Antibody changes against a spirochaete helix-turn-helix protein

The starting design was an antibody Fv set against a helix-turn-helix domain protein from Spirochaetota. All structures and binding outcomes here came from computation, and none from experiment.

Target: MNRIVHEQSRLKILVHLSAAEAVSFPELKEALGMTAGNLSIQLKTLEENGYIESEKSFVDNKPRTNLRITEAGRDALVEYLEEMEALLASLKKGNGGRS

Starting design: VH: EVQLVQSGAEVKKPGASVKVSCKASGYTSTFYKIYWVRQAPGQGLEWIGEIIVVSGRTNFNEKFKSRATLTVDTSTSTAYLELSSLRSEDTAVYYCARGAYFAYWGQGTLVTVSS VL: DIQMTQSPSSLSASVGDRVTITCKASQNVYKHVAWFQQKPGKAPKGLIYSASKLQSGVPSRFSGSGSGTDFTLTISSLQPEDFATYYCQQYLSSPRTFGQGTKVEIK

A model of the two together, with the target as the first chain:
Amino acid sequence: MNRIVHEQSRLKILVHLSAAEAVSFPELKEALGMTAGNLSIQLKTLEENGYIESEKSFVDNKPRTNLRITEAGRDALVEYLEEMEALLASLKKGNGGRS
Amino acid sequence: EVQLVQSGAEVKKPGASVKVSCKASGYTSTFYKIYWVRQAPGQGLEWIGEIIVVSGRTNFNEKFKSRATLTVDTSTSTAYLELSSLRSEDTAVYYCARGAYFAYWGQGTLVTVSS
Amino acid sequence: DIQMTQSPSSLSASVGDRVTITCKASQNVYKHVAWFQQKPGKAPKGLIYSASKLQSGVPSRFSGSGSGTDFTLTISSLQPEDFATYYCQQYLSSPRTFGQGTKVEIK
């Protein structure tokens, strides 16, 4: 189990970014209900693993830094979900076939 | 254990197309990727592309993007690579791979392109 | 594209020797490197992923290390069945790229 992806806040960040185009820090903070400090720490951890990156854009001719999931981040999320699916299958087998 | 069984060897003329199949045994997860890699005789490994089964999302090596098509038939657990406009330099063993970071590989399919 | 350069291209060693193969990425790939073993006439087999994590069923004499641009595969005590060609591969981004291979021959 990938510990970087498995952590609740980082998992939520990756899932959100996988479903959206680039998202600004304030938008992500609001969407996930996180404090700015905690969000900043989690984003740094993801960036240090190559799972997200910053992207410059312009909104009304003003610079804006957006966050997006990288290809490596998408790969790590897919792998995590495959592992979770296997864990759920094991639980169903142990419970006598609850599908 | 995941096993990948590929279709048999093919001999093609330049300009033709080939479609290689890769059947997965046993497991029907929705969250996995199929990778395609080739190896020319006496050469190293070259990534062609990949497909994420749940979404159909594909990524290609730009070298192949205009000529390669990746598909999956989930009812038969079979992935396909189709390569068109074949040239002699496309002669290679074509592999499918699956699992975390290319953990499981098919046995390979030799495609020979000759006039 | 990210180039992966392996060293050496080939080596000969005796059973029981420690074997070290290196792989250098042309840019930072974090820990997103895998190692494969390929025997003549066979498909490659995964050995290591995430630079240092052992694939299931792989003997513990295989280990990997590194991050960033410099990576190493080590076989701590070479066995007769380890005669093969070894490849590193980066999976940080498309196109996924492999090193050119290192042929390990048993004396």
């Amino acid at each position: 189990m990938n510990r970087i992806v498995h952590e609740q806040s980082r998992l939520k960040i990756l899932v959100h970014l996988s479903a959206a185009e680039a998202v600004s820090f304030p938008e992500l903070k609001e969407a996930l209900g996180m404090t700015a400090g905690n969000l900043s720490i989690q984003l740094k951890t993801l960036e240090e693993n190559g799972y997200i990156e910053s992207e410059k854009s312009f909104v009304d001719n003003k610079p804006r830094t957006n966050l997006r999931i990288t290809e490596a981040g998408r790969d790590a999320l897919v792998e995590y979900l495959e592992e979770m699916e296997a864990l759920l299958a094991s639980l169903k087998k142990g419970n006598g076939g609850r599908s | 254990e995941v096993q990948l069984v590929q279709s048999g060897a093919e001999v093609k003329k330049p300009g033709a197309s080939v479609k290689v199949s890769c059947k997965a045994s046993g497991y029907t997860s929705t969250f996995y990727k199929i990778y395609w890699v080739r190896q020319a005789p006496g050469q190293g490994l070259e990534w062609i592309g990949e497909i994420i089964v749940v979404s159909g999302r594909t990524n290609f090596n730009e070298k192949f993007k205009s000529r390669a098509t990746l598909t999956v038939d989930t009812s038969t657990s079979t992935a396909y690579l189709e390569l068109s406009s074949l040239r002699s330099e496309d002669t290679a063993v074509y592999y499918c791979a699956r699992g975390a970071y290319f953990a499981y590989w098919g046995q390979g399919t030799l495609v020979t392109v000759s006039s | 594209d990210i180039q992966m350069t392996q060293s050496p291209s080939s080596l000969s060693a005796s059973v029981g020797d420690r074997v070290t193969i290196t792989c250098k990425a042309s840019q930072n790939v974090y820990k997103h490197v895998a190692w494969f073993q390929q025997k003549p006439g066979k498909a490659p087999k995964g050995l290591i992923y995430s630079a240092s994590k052992l694939q299931s069923g792989v003997p513990s004499r295989f280990s990997g290390s590194g991050s960033g641009t410099d990576f190493t595969l080590t076989i701590s005590s070479l066995q007769p069945e380890d005669f093969a060609t070894y490849y590193c591969q980066q999976y940080l981004s498309s196109p996924r790229t492999f090193g050119q291979g290192t042929k390990v021959e048993i004396k």

Antibody residues carry HC (heavy chain) or LC (light chain) and are numbered sequentially along each chain; unprefixed residues are the target's.

The Fv sat along an acidic helix running from E71 to E85. HC K33, HC R98 and LC R96 formed salt bridges there, while HC F31 lay against L81. LC Y30 and LC H32 covered a neighbouring patch, E48 to Y51. This design was the first incumbent, the best so far against which each mutant was judged.

1. HC Y101F removed the hydroxyl from a CDR-H3 tyrosine that rested on E79. According to the structural model, binding was essentially unaffected. Phenylalanine lay against D75 and E79, suggesting that the ring sufficed here. The incumbent stayed.

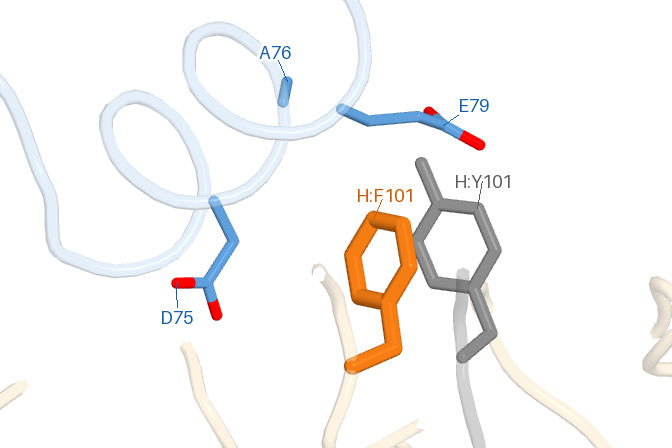
HC Y101F near D75, A76 and E79, with the old side chain gray, the new one orange and target residues blue. The close-ups each come from a single predicted structure, whose polar contacts are dashed; some don't hold up in repeat predictions, and the text doesn't count them.

2. LC S94A changed a CDR-L3 serine that hydrogen-bonded to E71 through both side chain and backbone. The predicted grip loosened, and the change was dropped. Alanine kept no lasting contact. Losing the hydroxyl may have mattered, but the first mutant had shed the same bonds harmlessly, so they were not the whole explanation.

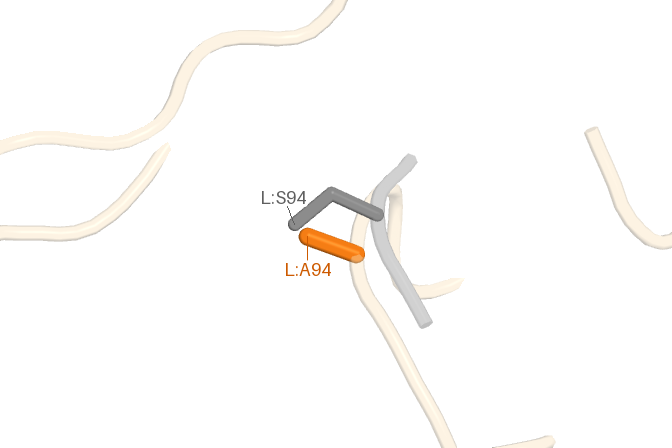
LC S94A, with the old binder laid onto the new pose and no target residue close enough to draw.

3. HC F31M, HC Y101F and LC S93P came together. The old residues lay on L81, rested on E79 and grazed E71, respectively. The mutant looked like a far worse binder in the prediction and was discarded. It could not be placed reliably on the target. Since HC Y101F alone had been tolerated, suspicion fell on losing the HC F31 ring or stiffening CDR-L3 with proline.

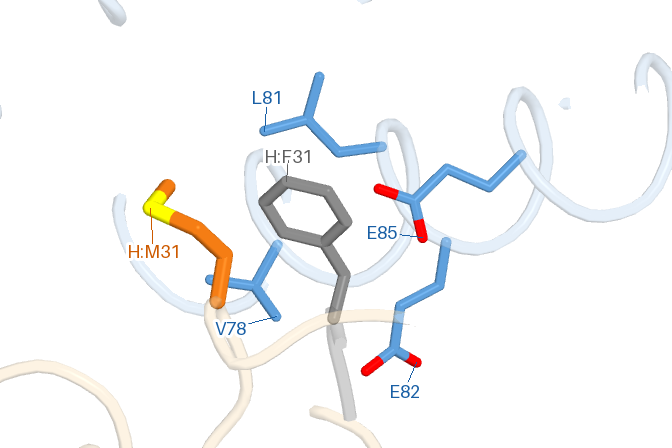
HC F31M near V78, L81, E82 and E85.

4. HC F31Y altered the CDR-H1 ring on L81, and LC L92Y replaced a CDR-L3 leucine that brushed E71 and A72. The mutant was computed to bind about as well as the incumbent, which remained. HC Y31 kept L81 and made a backbone hydrogen bond to E85, while LC Y92 settled against G50 and A72. Both sites apparently had room for tyrosine.

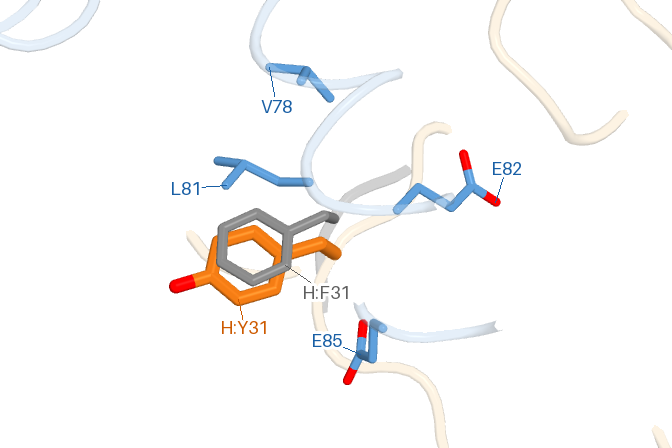
HC F31Y near V78, L81, E82 and E85.

5. LC Y30M, LC L92H and LC R96H replaced the CDR-L1 tyrosine covering E48, N49 and G50, the leucine near E71 and A72, and the CDR-L3 arginine paired with E71 and D75. Against the incumbent, predicted binding was far weaker, and none was kept. Methionine reached only G50, and both histidines merely skimmed E71. Histidine is shorter than arginine and mostly uncharged, so the lost salt bridges were a plausible cause, as was the lost aromatic cover.

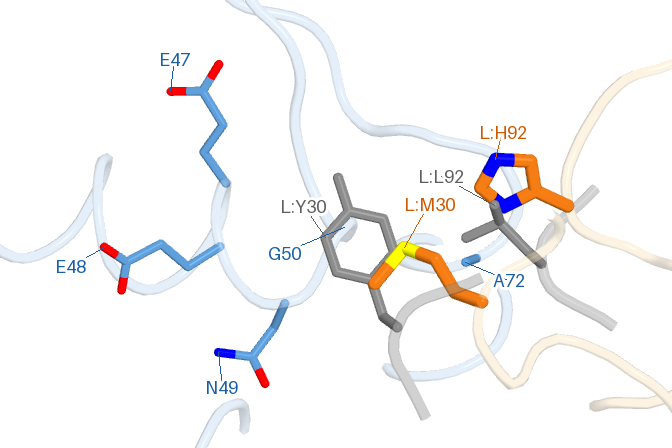
LC Y30M and LC L92H near E47, E48, N49, G50 and A72.

6. HC R57Y replaced a CDR-H2 arginine that sat close to R74, another positive charge. In the model, binding increased, and this mutant became the incumbent. Tyrosine lay against R74 and hydrogen-bonded to E71, probably turning a repulsion into a favourable contact. LC H32 and LC Y91 also engaged A72, although LC S94 lost its bonds to E71.

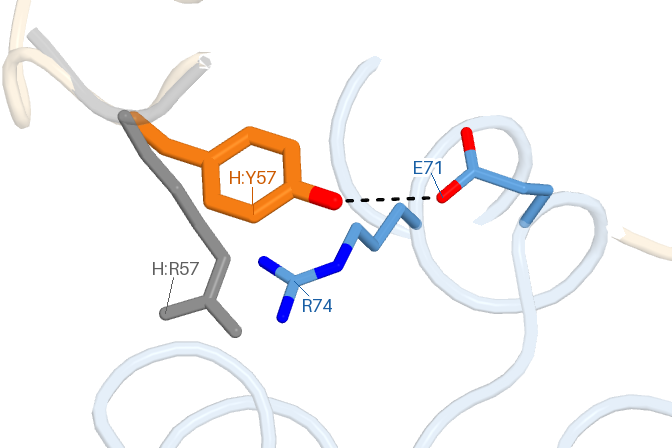
HC R57Y near E71 and R74, with the old binder laid onto the new pose.

7. HC K33E reversed a CDR-H1 charge paired with D75. With it came LC S52D, at a CDR-L2 site without steady contact, and LC S93N, at the serine grazing E71. The modelled grip tightened, and all three were carried forward. LC N93 hydrogen-bonded to E53 and lay against T70, while LC D52 stayed clear of the target. HC E33 faced the like charges of E71 and D75, so the asparagine offered the readiest explanation, though no change was tested alone.

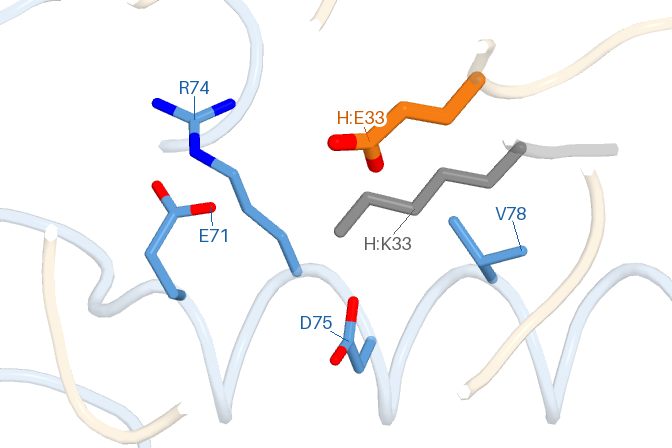
HC K33E near E71, R74, D75 and V78.

8. HC Y101M, LC Y30N and LC H32N each removed a ring. HC Y101 had covered D75 and E79 and hydrogen-bonded to the latter; LC Y30 had touched E48 and G50; LC H32 had bonded to the N49 backbone and met Y51 and A72. This looked like a far worse binder in the model, and the incumbent held. Methionine scarcely reached E79. The asparagines made backbone hydrogen bonds to E48 and N49, but contact with G50 and Y51 vanished. Those bonds apparently could not replace broad ring surfaces.

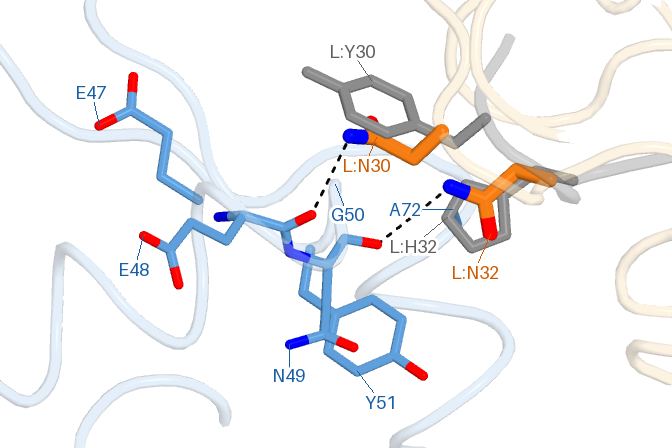
LC H32N and LC Y30N near E47, E48, N49, G50, Y51 and A72.

9. HC G99K added a side chain in CDR-H3 where glycine skirted V78 and E82. LC Y91R and LC L92F changed CDR-L3 residues whose backbones bonded to A72, with LC L92 also bonding to E71 and touching G50 and T70. The mutant was predicted to be a far weaker binder and was set aside. Lysine formed salt bridges with D75 and E79, but the pose shifted and the backbone bonds from LC R91 to A72 and LC F92 to E71 were absent. Disturbing the close fit probably outweighed the charge pairing.

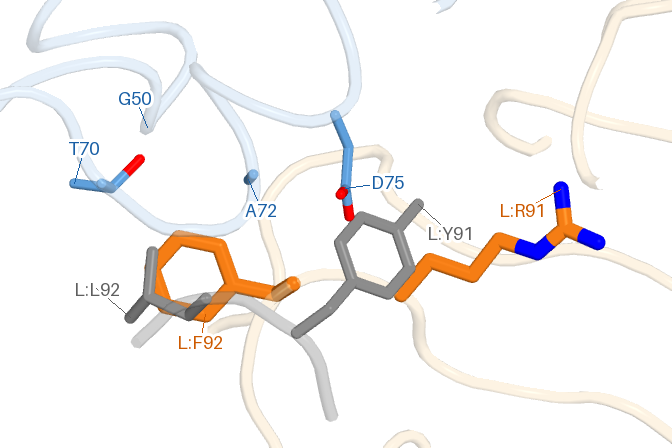
LC L92F and LC Y91R near G50, T70, A72 and D75.

10. HC S55L changed a CDR-H2 serine with no lasting contact, and HC A100S changed a CDR-H3 alanine resting on E79. Predicted binding was stronger than the incumbent's, and both were adopted. Leucine covered R74 and V78, plausibly burying nonpolar surface. Serine kept E79 and added a hydrogen bond to E82, so either could have helped.

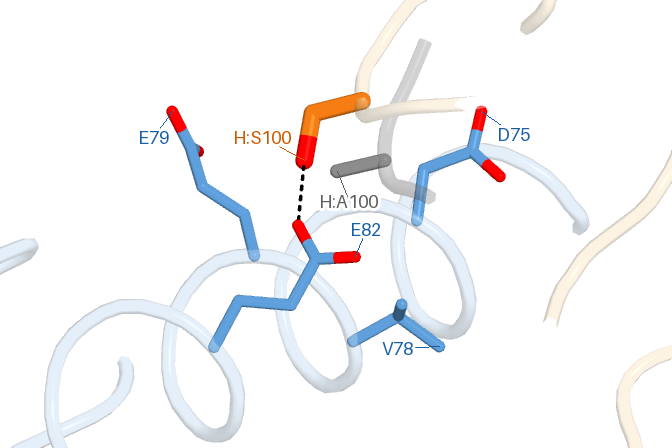
HC A100S near D75, V78, E79 and E82.

11. LC Y91L replaced the tyrosine that touched A72 and bonded to it backbone to backbone. The model showed binding about unchanged, so the incumbent stayed. Leucine gave up the packing but kept the bond, suggesting that the main chain mattered more than the ring.

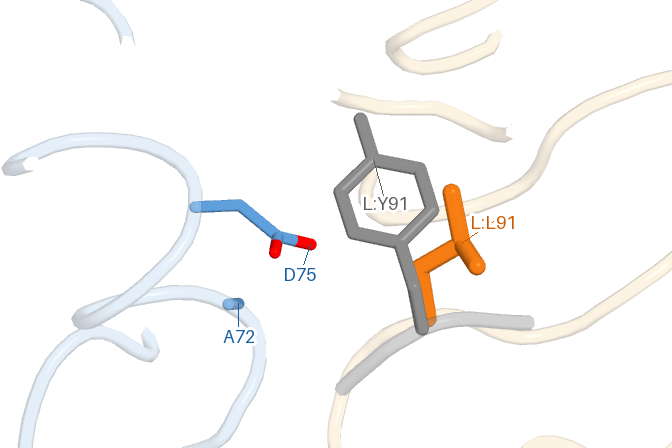
LC Y91L near A72 and D75.

12. HC Y35F removed a CDR-H1 hydroxyl from a residue that only brushed D75. The computed grip neither tightened nor loosened appreciably, and tyrosine was retained. Phenylalanine made no steady contact; there had probably been little to lose.

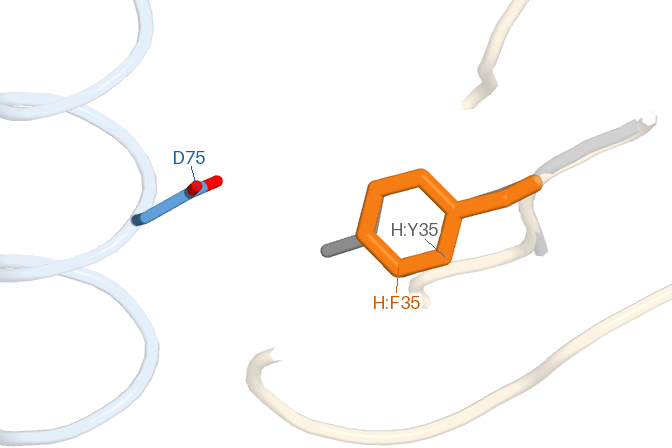
HC Y35F near D75.

13. HC S29D placed an acid in CDR-H1 where serine by now just grazed E85. The mutant looked neither better nor worse in the prediction and was not adopted. Aspartate had no persistent contact, so its charge was presumably too peripheral to matter.

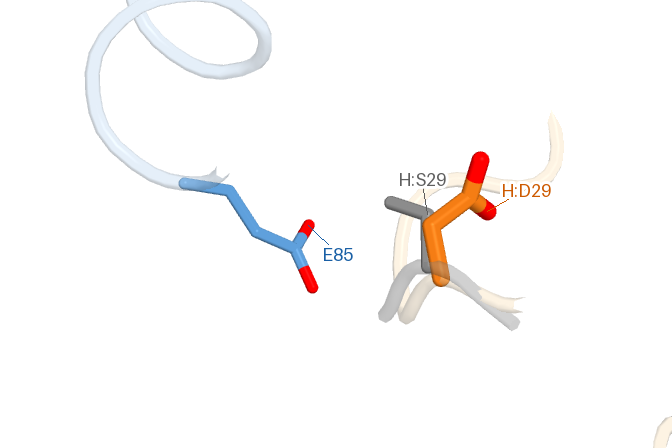
HC S29D near E85.

14. HC F31Y altered the ring now lying on L81, E82 and E85, while LC N93L replaced the asparagine that bonded to E53 and touched T70. The mutant was modelled as a roughly equal binder, leaving the incumbent in place. Tyrosine kept L81 and E85, and leucine kept T70. The E53 bond thus seemed dispensable, which weakened its claim to the gain in mutant 7.

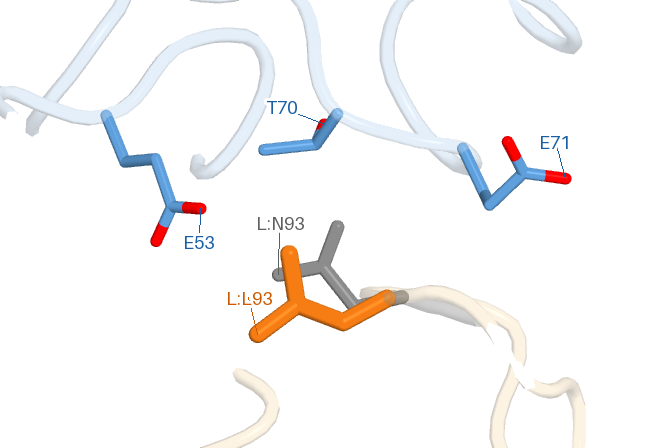
LC N93L near E53, T70 and E71.

15. HC S29W enlarged the serine near E85, and HC Y57L replaced the tyrosine that hydrogen-bonded to E71 and R74 and lay against R74. Expected binding was far weaker than the incumbent's, and both were rejected. No dependable pose emerged. Leucine could supply neither ring nor hydroxyl, but the bulky tryptophan might also have been responsible.

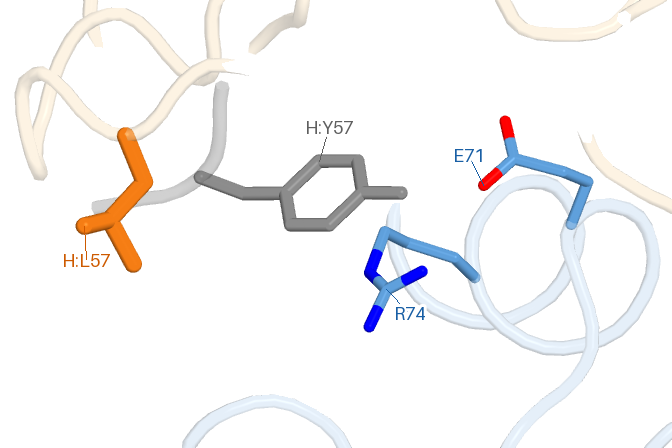
HC Y57L near E71 and R74, with the mutant laid onto the earlier design's pose.

16. HC L55T shortened the leucine covering R74 and V78. According to the model, binding decreased, so leucine stayed. Threonine, like the original serine, made no steady contact, and HC S100 lost its bond to E82. The position apparently needed a longer nonpolar side chain, supporting a role for leucine in mutant 10.

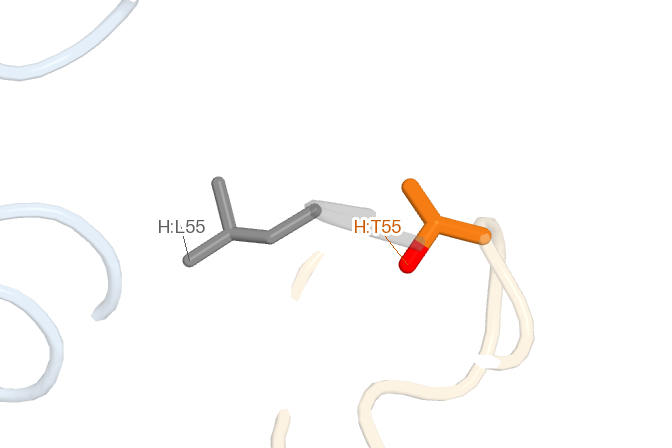
HC L55T, with the old binder laid onto the new pose and no target residue close enough to draw.

The best design was mutant 10, carrying HC K33E, HC S55L, HC R57Y, HC A100S, LC S52D and LC S93N. It was predicted to bind far better than the starting design, with a confidently modelled interface.

Final design: VH: EVQLVQSGAEVKKPGASVKVSCKASGYTSTFYEIYWVRQAPGQGLEWIGEIIVVLGYTNFNEKFKSRATLTVDTSTSTAYLELSSLRSEDTAVYYCARGSYFAYWGQGTLVTVSS VL: DIQMTQSPSSLSASVGDRVTITCKASQNVYKHVAWFQQKPGKAPKGLIYSADKLQSGVPSRFSGSGSGTDFTLTISSLQPEDFATYYCQQYLNSPRTFGQGTKVEIK

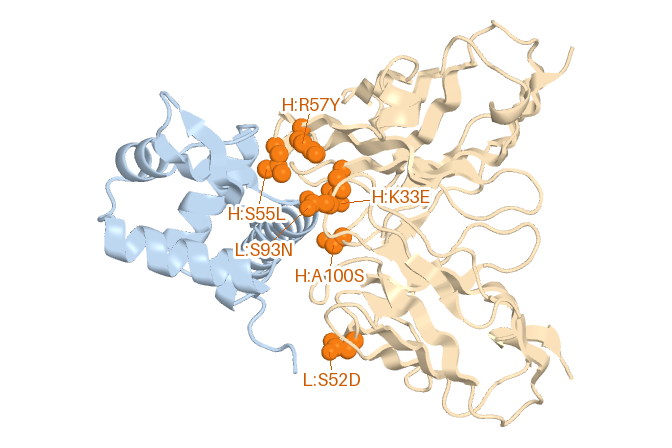
The whole final complex, with the target pale blue, the binder pale orange and side chains that differ from the start as orange spheres.

The predictions favoured covering the R74 and V78 face of the helix, with tyrosine at HC 57 and leucine at HC 55. They disfavoured arginine beside R74 and a short polar residue at HC 55. Evidence from combined changes also favoured rings at HC 31, HC 101, LC 30 and LC 32, arginine at LC 96 for E71 and D75, and a CDR-L3 backbone held against E71 and A72. Serine was preferred to alanine at LC 94, and serine at HC 100 suited E82.

Despite the target's acidity, the predictions did not simply reward positive charge. The mutant that added lysine at HC 99 and arginine at LC 91 fared badly, while the best design tolerated glutamate at HC 33. They favoured close shape matching, and argued against stripping several rings at once or disturbing the CDR-L3 fit.